The target is the signal recognition particle 19 kDa protein from an unclassified Candidatus Bathyarchaeota archaeon. Its site is a mostly basic surface where a loop lies beside a helix, and the binder is a 79-residue helical minibinder.

Target sequence: MMLASNSKSIMPTNRGRIMHKKDKIILWPIYFDAAKTRGQGRRVPKTLAVPSPRIDELKEAVERLGLKYEMLLEASYPKTPWLKTGALLIDRNEKKNDLVKKVAKQLLKLREKFSSK

Starting binder: EPLSMEEYLEKISNASSPEEAMDYMEMFTDDYYDYLTENYSDDYMKFKAIFMAEGNSYEDLKAKVEAFREVLEEVIARQ

A model of the two together, with the target as the first chain:
Amino acid sequence: MMLASNSKSIMPTNRGRIMHKKDKIILWPIYFDAAKTRGQGRRVPKTLAVPSPRIDELKEAVERLGLKYEMLLEASYPKTPWLKTGALLIDRNEKKNDLVKKVAKQLLKLREKFSSK
Amino acid sequence: EPLSMEEYLEKISNASSPEEAMDYMEMFTDDYYDYLTENYSDDYMKFKAIFMAEGNSYEDLKAKVEAFREVLEEVIARQ
């Protein structure tokens, strides 16, 4: 048995088991979806949401905020495990709700730029 | 049963913190989204602008709450 080769030390390693997720904020596209209820996963009011947000739009919003991120392309929101929407992981430098609101505002600006004429 | 506009104003006014007031403001705009966008679109745009405004300090939130209350009072007065 190769348990020693699988060791998860206190040292920060990314050998598949010991990623300290407590220092990351996960952002799901559904957080920003105007077509979803709060119970379904929306985390912003409808006034700050957009219909059918995509992971590439969240990526752009986070980049415009100057934030570092990791993409989890195959991730599914827990309540909809059949939908591989993806997610973003952001270093925790602020309260999650504050970050979510900032991303929502940026996402709205992106949508208004492309849809407005 | 959803809260009335007057009950929302009362909750916002009596909130123990600006953050709690903001939570009630968001609940109000969700509950009344269709009504506001159909019947009070100018006031809806004011609510949206308040949510969009920069700044999340304690003083920034207090200012957003006061601005929101003023618009909501105007909507109620026109009922």
């Amino acid at each position: 048995m190769m348990l020693a080769s699988n060791s998860k030390s206190i040292m920060p390693t990314n050998r598949g088991r010991i990623m300290h997720k407590k220092d990351k904020i996960i952002l799901w596209p559904i957080y920003f979806d105007a077509a979803k209820t709060r119970g379904q996963g929306r985390r912003v009011p409808k006034t700050l949401a957009v219909p059918s947000p995509r992971i590439d739009e969240l990526k752009e919003a986070v980049e415009r905020l100057g934030l570092k991120y990791e993409m989890l392309l195959e991730a599914s929101y827990p309540k909809t495990p059949w939908l591989k929407t993806g997610a973003l992981l952001i270093d925790r430098n602020e309260k999650k709700n504050d970050l979510v609101k900032k991303v929502a505002k940026q996402l709205l600006k992106l949508r208004e730029k492309f849809s407005s004429k | 049963e959803p809260l009335s506009m007057e009950e929302y104003l009362e909750k916002i006014s009596n909130a123990s913190s600006p953050e709690e007031a903001m939570d009630y403001m968001e609940m109000f705009t969700d509950d009344y989204y269709d009504y506001l966008t159909e019947n009070y679109s100018d006031d809806y745009m004011k609510f949206k602008a308040i949510f969009m405004a920069e700044g999340n300090s304690y003083e920034d939130l207090k200012a957003k709450v006061e601005a929101f209350r003023e618009v909501l009072e105007e909507v109620i007065a026109r009922q």

All structures and outcomes here are computed by a model that judges predicted interfaces, and none is measured.

On binder helix 2, Glu26 and Asp30 pair with the target's Arg38 and nearby basic residues. Binder Tyr33, Tyr44, Phe51 and Met52 rest along the target loop from Lys46 to Leu48, while binder Lys48 and Glu54 reach target Glu112 and Lys109, respectively. Each variant is compared with the parent sequence, meaning the best design so far.

The first variant is Glu66Ser, at a helix 4 position with no steady target contact. It scores about level with the parent sequence and is not kept. Serine makes no contact either. The salt bridge from binder Glu54 to target Lys109 disappears, which suggests that this pair contributes little.

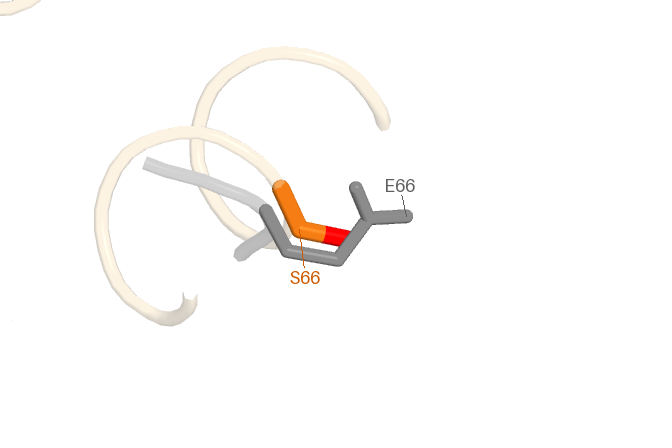
Glu66Ser has no target residue close enough to draw; close-ups show old side chains in gray, new ones in orange and target residues in blue. Here and below, any dashes link polar atoms that lie close in one sampled model; the text counts only contacts that most of the models share.

Met5Phe changes a helix 1 residue that does not engage the target. The variant scores far below the parent sequence, and the model cannot place it confidently. Interface contacts don't explain this, though a rigid ring might disturb the binder's own packing.

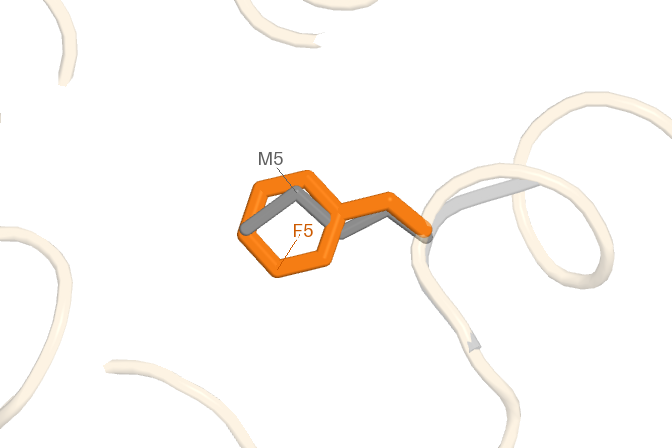
Met5Phe is overlaid on the parent's pose, with no target residue in range.

Tyr44Arg replaces the helix 3 ring that lies against target Thr47. It scores below the parent sequence. Arginine finds no lasting partner, and the bridge from binder Glu54 is lost, although binder Lys48 now touches target Leu108. A flexible cation is probably a poor substitute for a broad ring beside this basic loop.

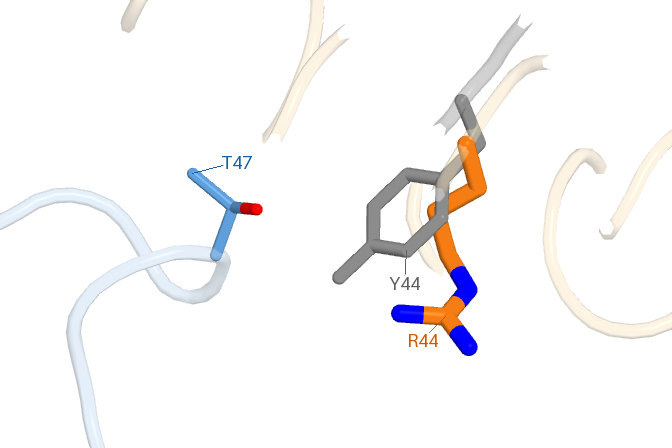
Tyr44Arg is shown with target Thr47.

Tyr44Val puts a small branched side chain at the same contact with target Thr47. This also scores below the parent sequence, with no reliable binding pose. Hydrophobicity alone seems insufficient, perhaps because valine lacks the ring's reach.

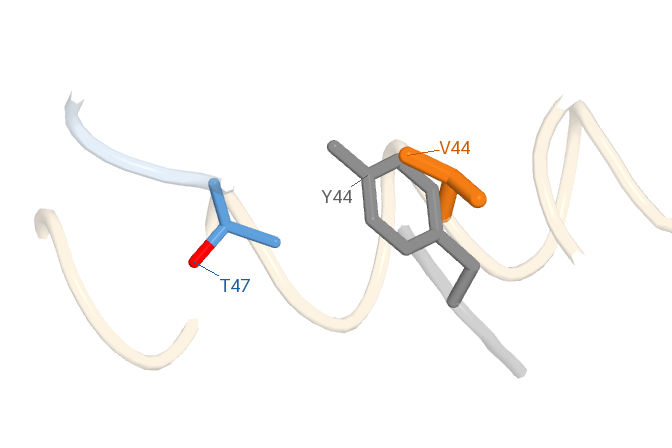
Tyr44Val appears beside target Thr47.

In Phe28Tyr/Lys48Gln/Lys64Arg, the original Phe28 has no target partner, Lys48 pairs with target Glu112, and Lys64 sits near the like charge of target Lys105. The combination scores below the parent sequence. Gln48 hydrogen bonds to the backbone of target Thr47, Tyr28 and Arg64 make no steady contact, and binder Met52 picks up target Leu108. Losing the salt bridge may outweigh these gains, but the mutations cannot be separated.

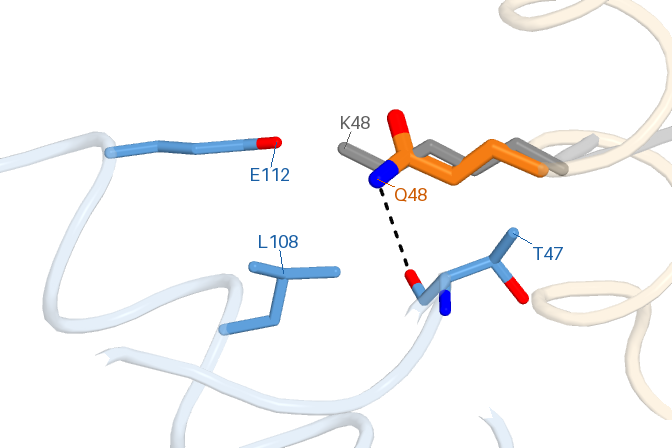
Lys48Gln is shown with target Thr47, Leu108 and Glu112.

Tyr33His/Glu70Lys changes a helix 2 ring resting on target Lys46 and a helix 4 residue outside the interface. The pair scores above the parent sequence, and both mutations are carried forward. His33 still lies against Lys46, so a smaller ring appears adequate, while Lys70 makes no contact. Nothing in the contacts shows which mutation helps.

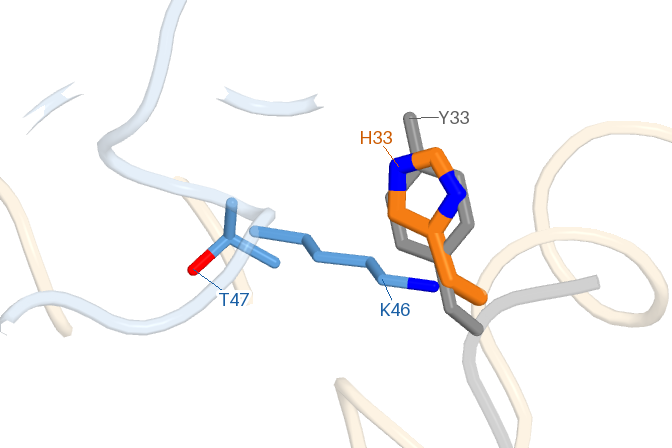
Tyr33His is drawn with target Lys46 and Thr47.

Glu26Met/Thr29His alters neighboring turns of helix 2. Glu26 bridges target Arg38 and Lys101 and touches Pro45, while Thr29 sits against target Thr47. The result is far below the parent sequence, and no dependable pose emerges. Methionine cannot replace the charge pairing and histidine may crowd the loop, so either could be responsible.

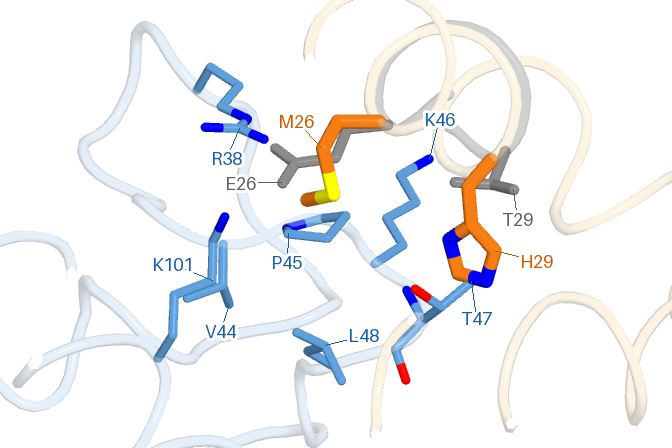
Glu26Met/Thr29His is overlaid on the parent's pose, with target Arg38, Val44, Pro45, Lys46, Thr47, Leu48 and Lys101.

Glu26Gln/Lys48Asn swaps two charges for amides. Glu26 holds the same salt bridges, whereas Lys48 only grazes target Thr47, Leu108 and Glu112 in this parent. The variant scores far below the parent sequence and cannot be positioned with confidence. Glutamine keeps roughly glutamate's shape, which hints that the charge matters, although Asn48 may share the blame.

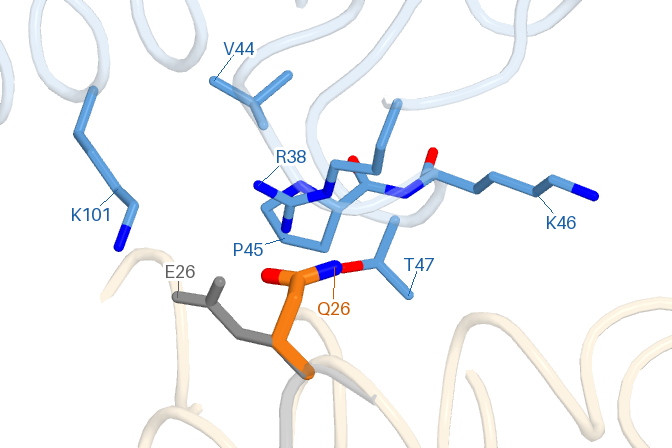
Glu26Gln is laid onto the parent's pose near target Arg38, Val44, Pro45, Lys46, Thr47 and Lys101.

Glu1Ser changes the binder's N-terminal residue, which has no regular contact with the target. It scores above the parent sequence and is kept. Serine stays off the target too, so direct contacts leave the gain unexplained.

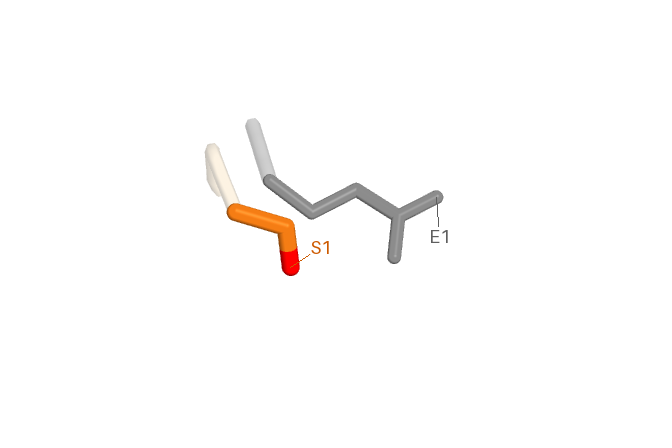
Glu1Ser is shown with no target residue nearby.

Glu10Asn/Glu38Lys/Asp43Glu changes binder helices 1, 2 and 3, all at positions outside the interface. Scoring above the parent sequence, it becomes the new parent. None of the new side chains engages the target. Reducing the binder's excess negative charge might ease repulsion within its fold, but no single mutation can be credited.

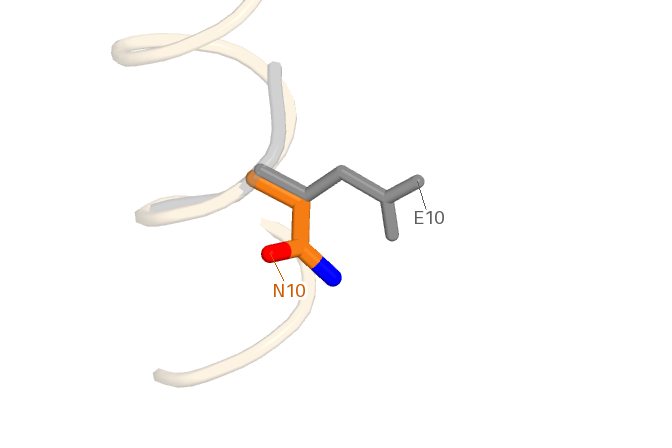
Glu10Asn is shown without target residues, as none is close.

Ser41Pro/Glu73Lys alters the start of helix 3 and a position on helix 4, neither in steady contact with the target. The score is essentially unchanged, so the parent sequence stays. Both new residues remain off the interface, and proline may be tolerated because a helix's first turn often accommodates it.

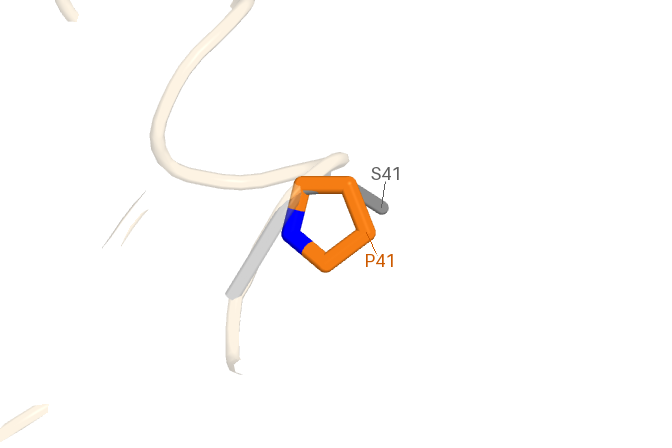
Ser41Pro appears with no target residue in range.

Phe28Met replaces a helix 2 ring that has no target partner. It scores below the parent sequence. Methionine has no partner either, so the cost may be indirect, perhaps through weaker packing behind the helix that presents binder Glu26 and Asp30.

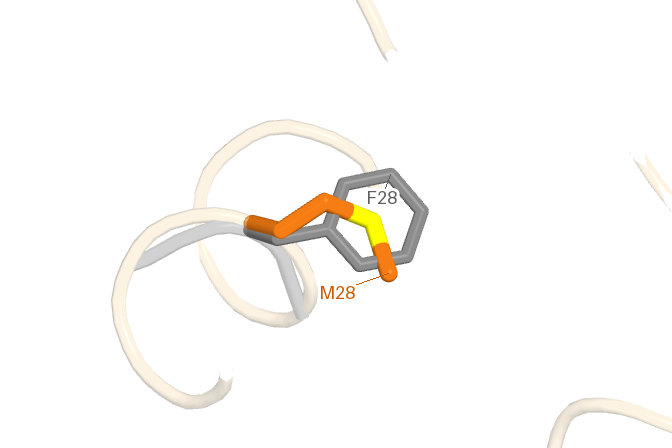
Phe28Met is drawn with no target residue close by.

Glu73Lys is next tried alone, again outside the interface. It roughly ties the parent sequence and is dropped. The lysine gains no contact, suggesting that this position is fairly indifferent to charge.

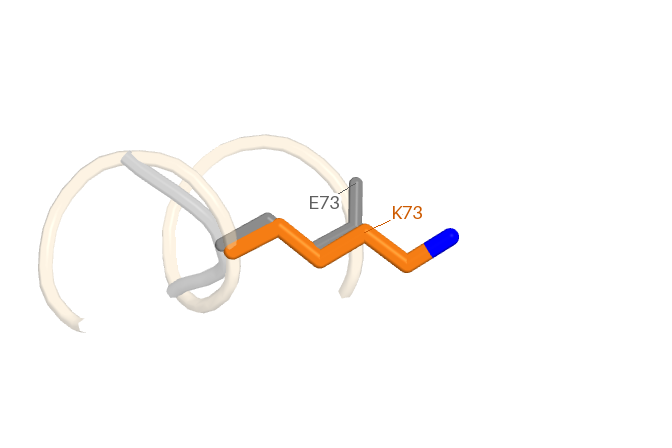
Glu73Lys is shown with no neighboring target residue.

Glu66Ser returns on the updated parent sequence, where the glutamate still lacks a target contact. The two score about the same, and the parent stays. Serine again forms no contact, consistent with a tolerant position.

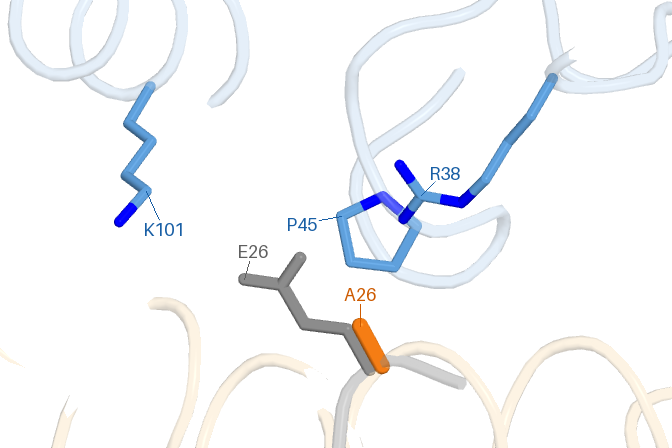
Glu66Ser appears with no target residue near enough to draw.

Glu26Ala/Tyr44Val shortens both the acid that bridges target Arg38 and Lys101 and the ring on target Thr47. It scores far below the parent sequence. Ala26 keeps only the contact with target Pro45, Val44 has no steady partner, and binder Thr29 loses Thr47. Tyr44Val alone costs less on the earlier parent, so the missing salt bridges probably add to the damage.

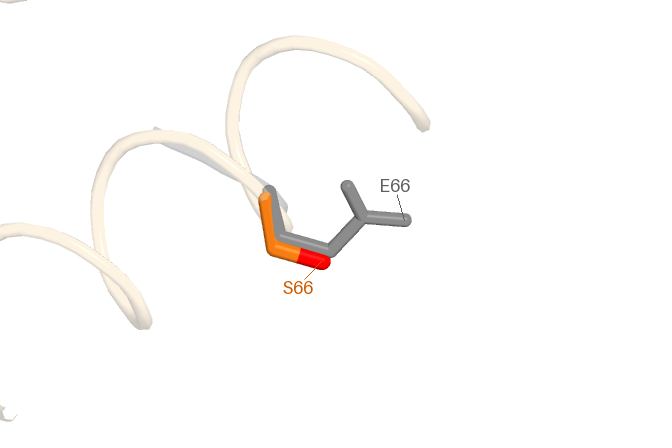
Glu26Ala is shown with target Arg38, Pro45 and Lys101.

Asp30Tyr/Tyr44Leu also changes an acid together with the ring on target Thr47. Asp30 pairs with target Arg38 and Arg42 and hydrogen bonds to the backbone of Lys46. This variant lands far below the parent sequence, with its placement uncertain. A bulky neutral ring plausibly cannot replace a compact carboxylate between two arginines, though leucine's share is unknown.

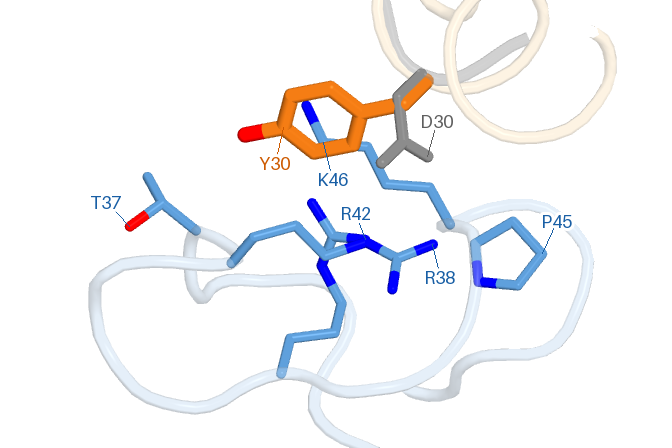
Asp30Tyr is overlaid on the parent's pose, with target Thr37, Arg38, Arg42, Pro45 and Lys46.

Lys48Asp/Phe51Asp puts two acids on helix 3. In the parent, Lys48 pairs with target Glu112, and Phe51 covers target Thr47 and Leu48 while its backbone hydrogen bonds to Lys105. The pair scores far below the parent sequence and yields no convincing pose. Repulsion from Glu112 and loss of the nonpolar patch are both likely causes, so even a basic target need not welcome acids everywhere.

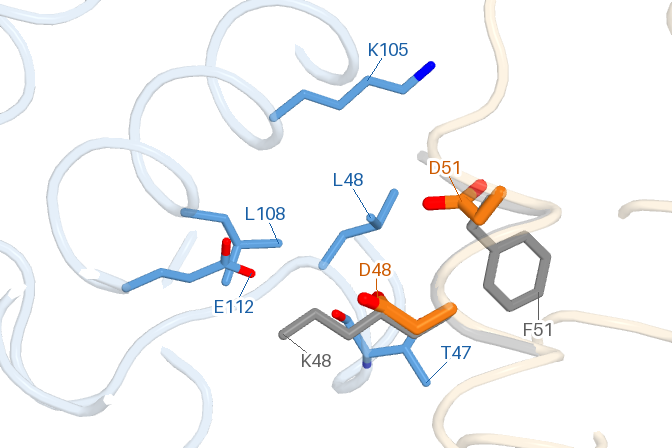
Lys48Asp/Phe51Asp is laid onto the parent's pose beside target Thr47, Leu48, Lys105, Leu108 and Glu112.

Tyr44Pro changes only the ring that rests on target Thr47. It scores far below the parent sequence. Proline makes no lasting contact, and it may also distort helix 3, which would explain a larger penalty than with arginine or valine.

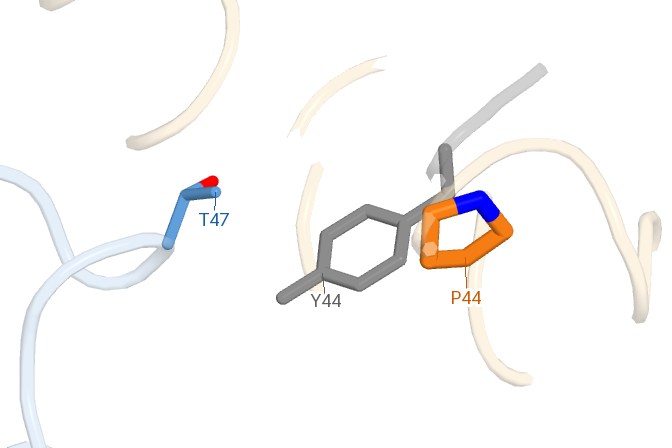
Tyr44Pro is drawn with target Thr47.

Tyr44Asp/Glu54Gln changes that ring along with a loop residue that now only brushes target Lys109. The score falls far below that of the parent sequence. Neither new residue holds a contact, binder Thr29 leaves target Thr47, and the backbone of binder Ala53 loses its hydrogen bond to target Lys105. The other Tyr44 variants make the missing ring the likelier cause, though it is not isolated here.

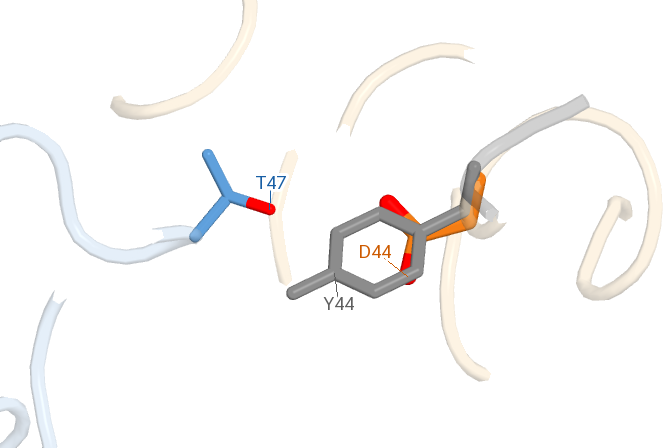
Tyr44Asp is shown next to target Thr47.

The best design is Glu1Ser/Glu10Asn/Tyr33His/Glu38Lys/Asp43Glu/Glu70Lys, which scores far above the starting binder and has a confidently predicted interface.

Final sequence: SPLSMEEYLNKISNASSPEEAMDYMEMFTDDYHDYLTKNYSDEYMKFKAIFMAEGNSYEDLKAKVEAFRKVLEEVIARQ

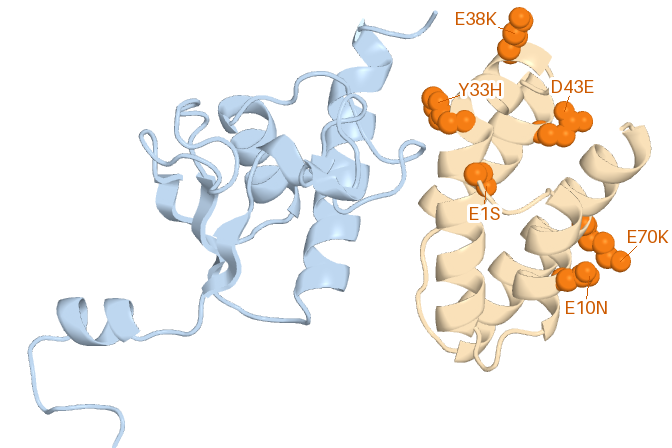
The final complex shows the target in pale blue, the binder in pale orange and the side chains that differ from the start as orange spheres.

For this target, the predictions favor acids at binder positions 26 and 30, facing target Arg38, Arg42 and Lys101, although both were only changed alongside other residues. Along the target loop, they favor tyrosine at binder position 44, where every replacement tried alone lowers predicted binding. The best model also has Thr29 and His33 against that loop, nonpolar Phe51 and Met52 over target Leu48, and binder Lys48 opposite target Glu112.

The changes to avoid, by these predictions, are neutralizing the two acids, putting acids or proline on the contact face of helix 3, and assuming that binder Met5 and Phe28 are free to vary because they miss the target. The predicted gains come from variants that preserve the central contacts and mostly adjust polar residues outside the interface.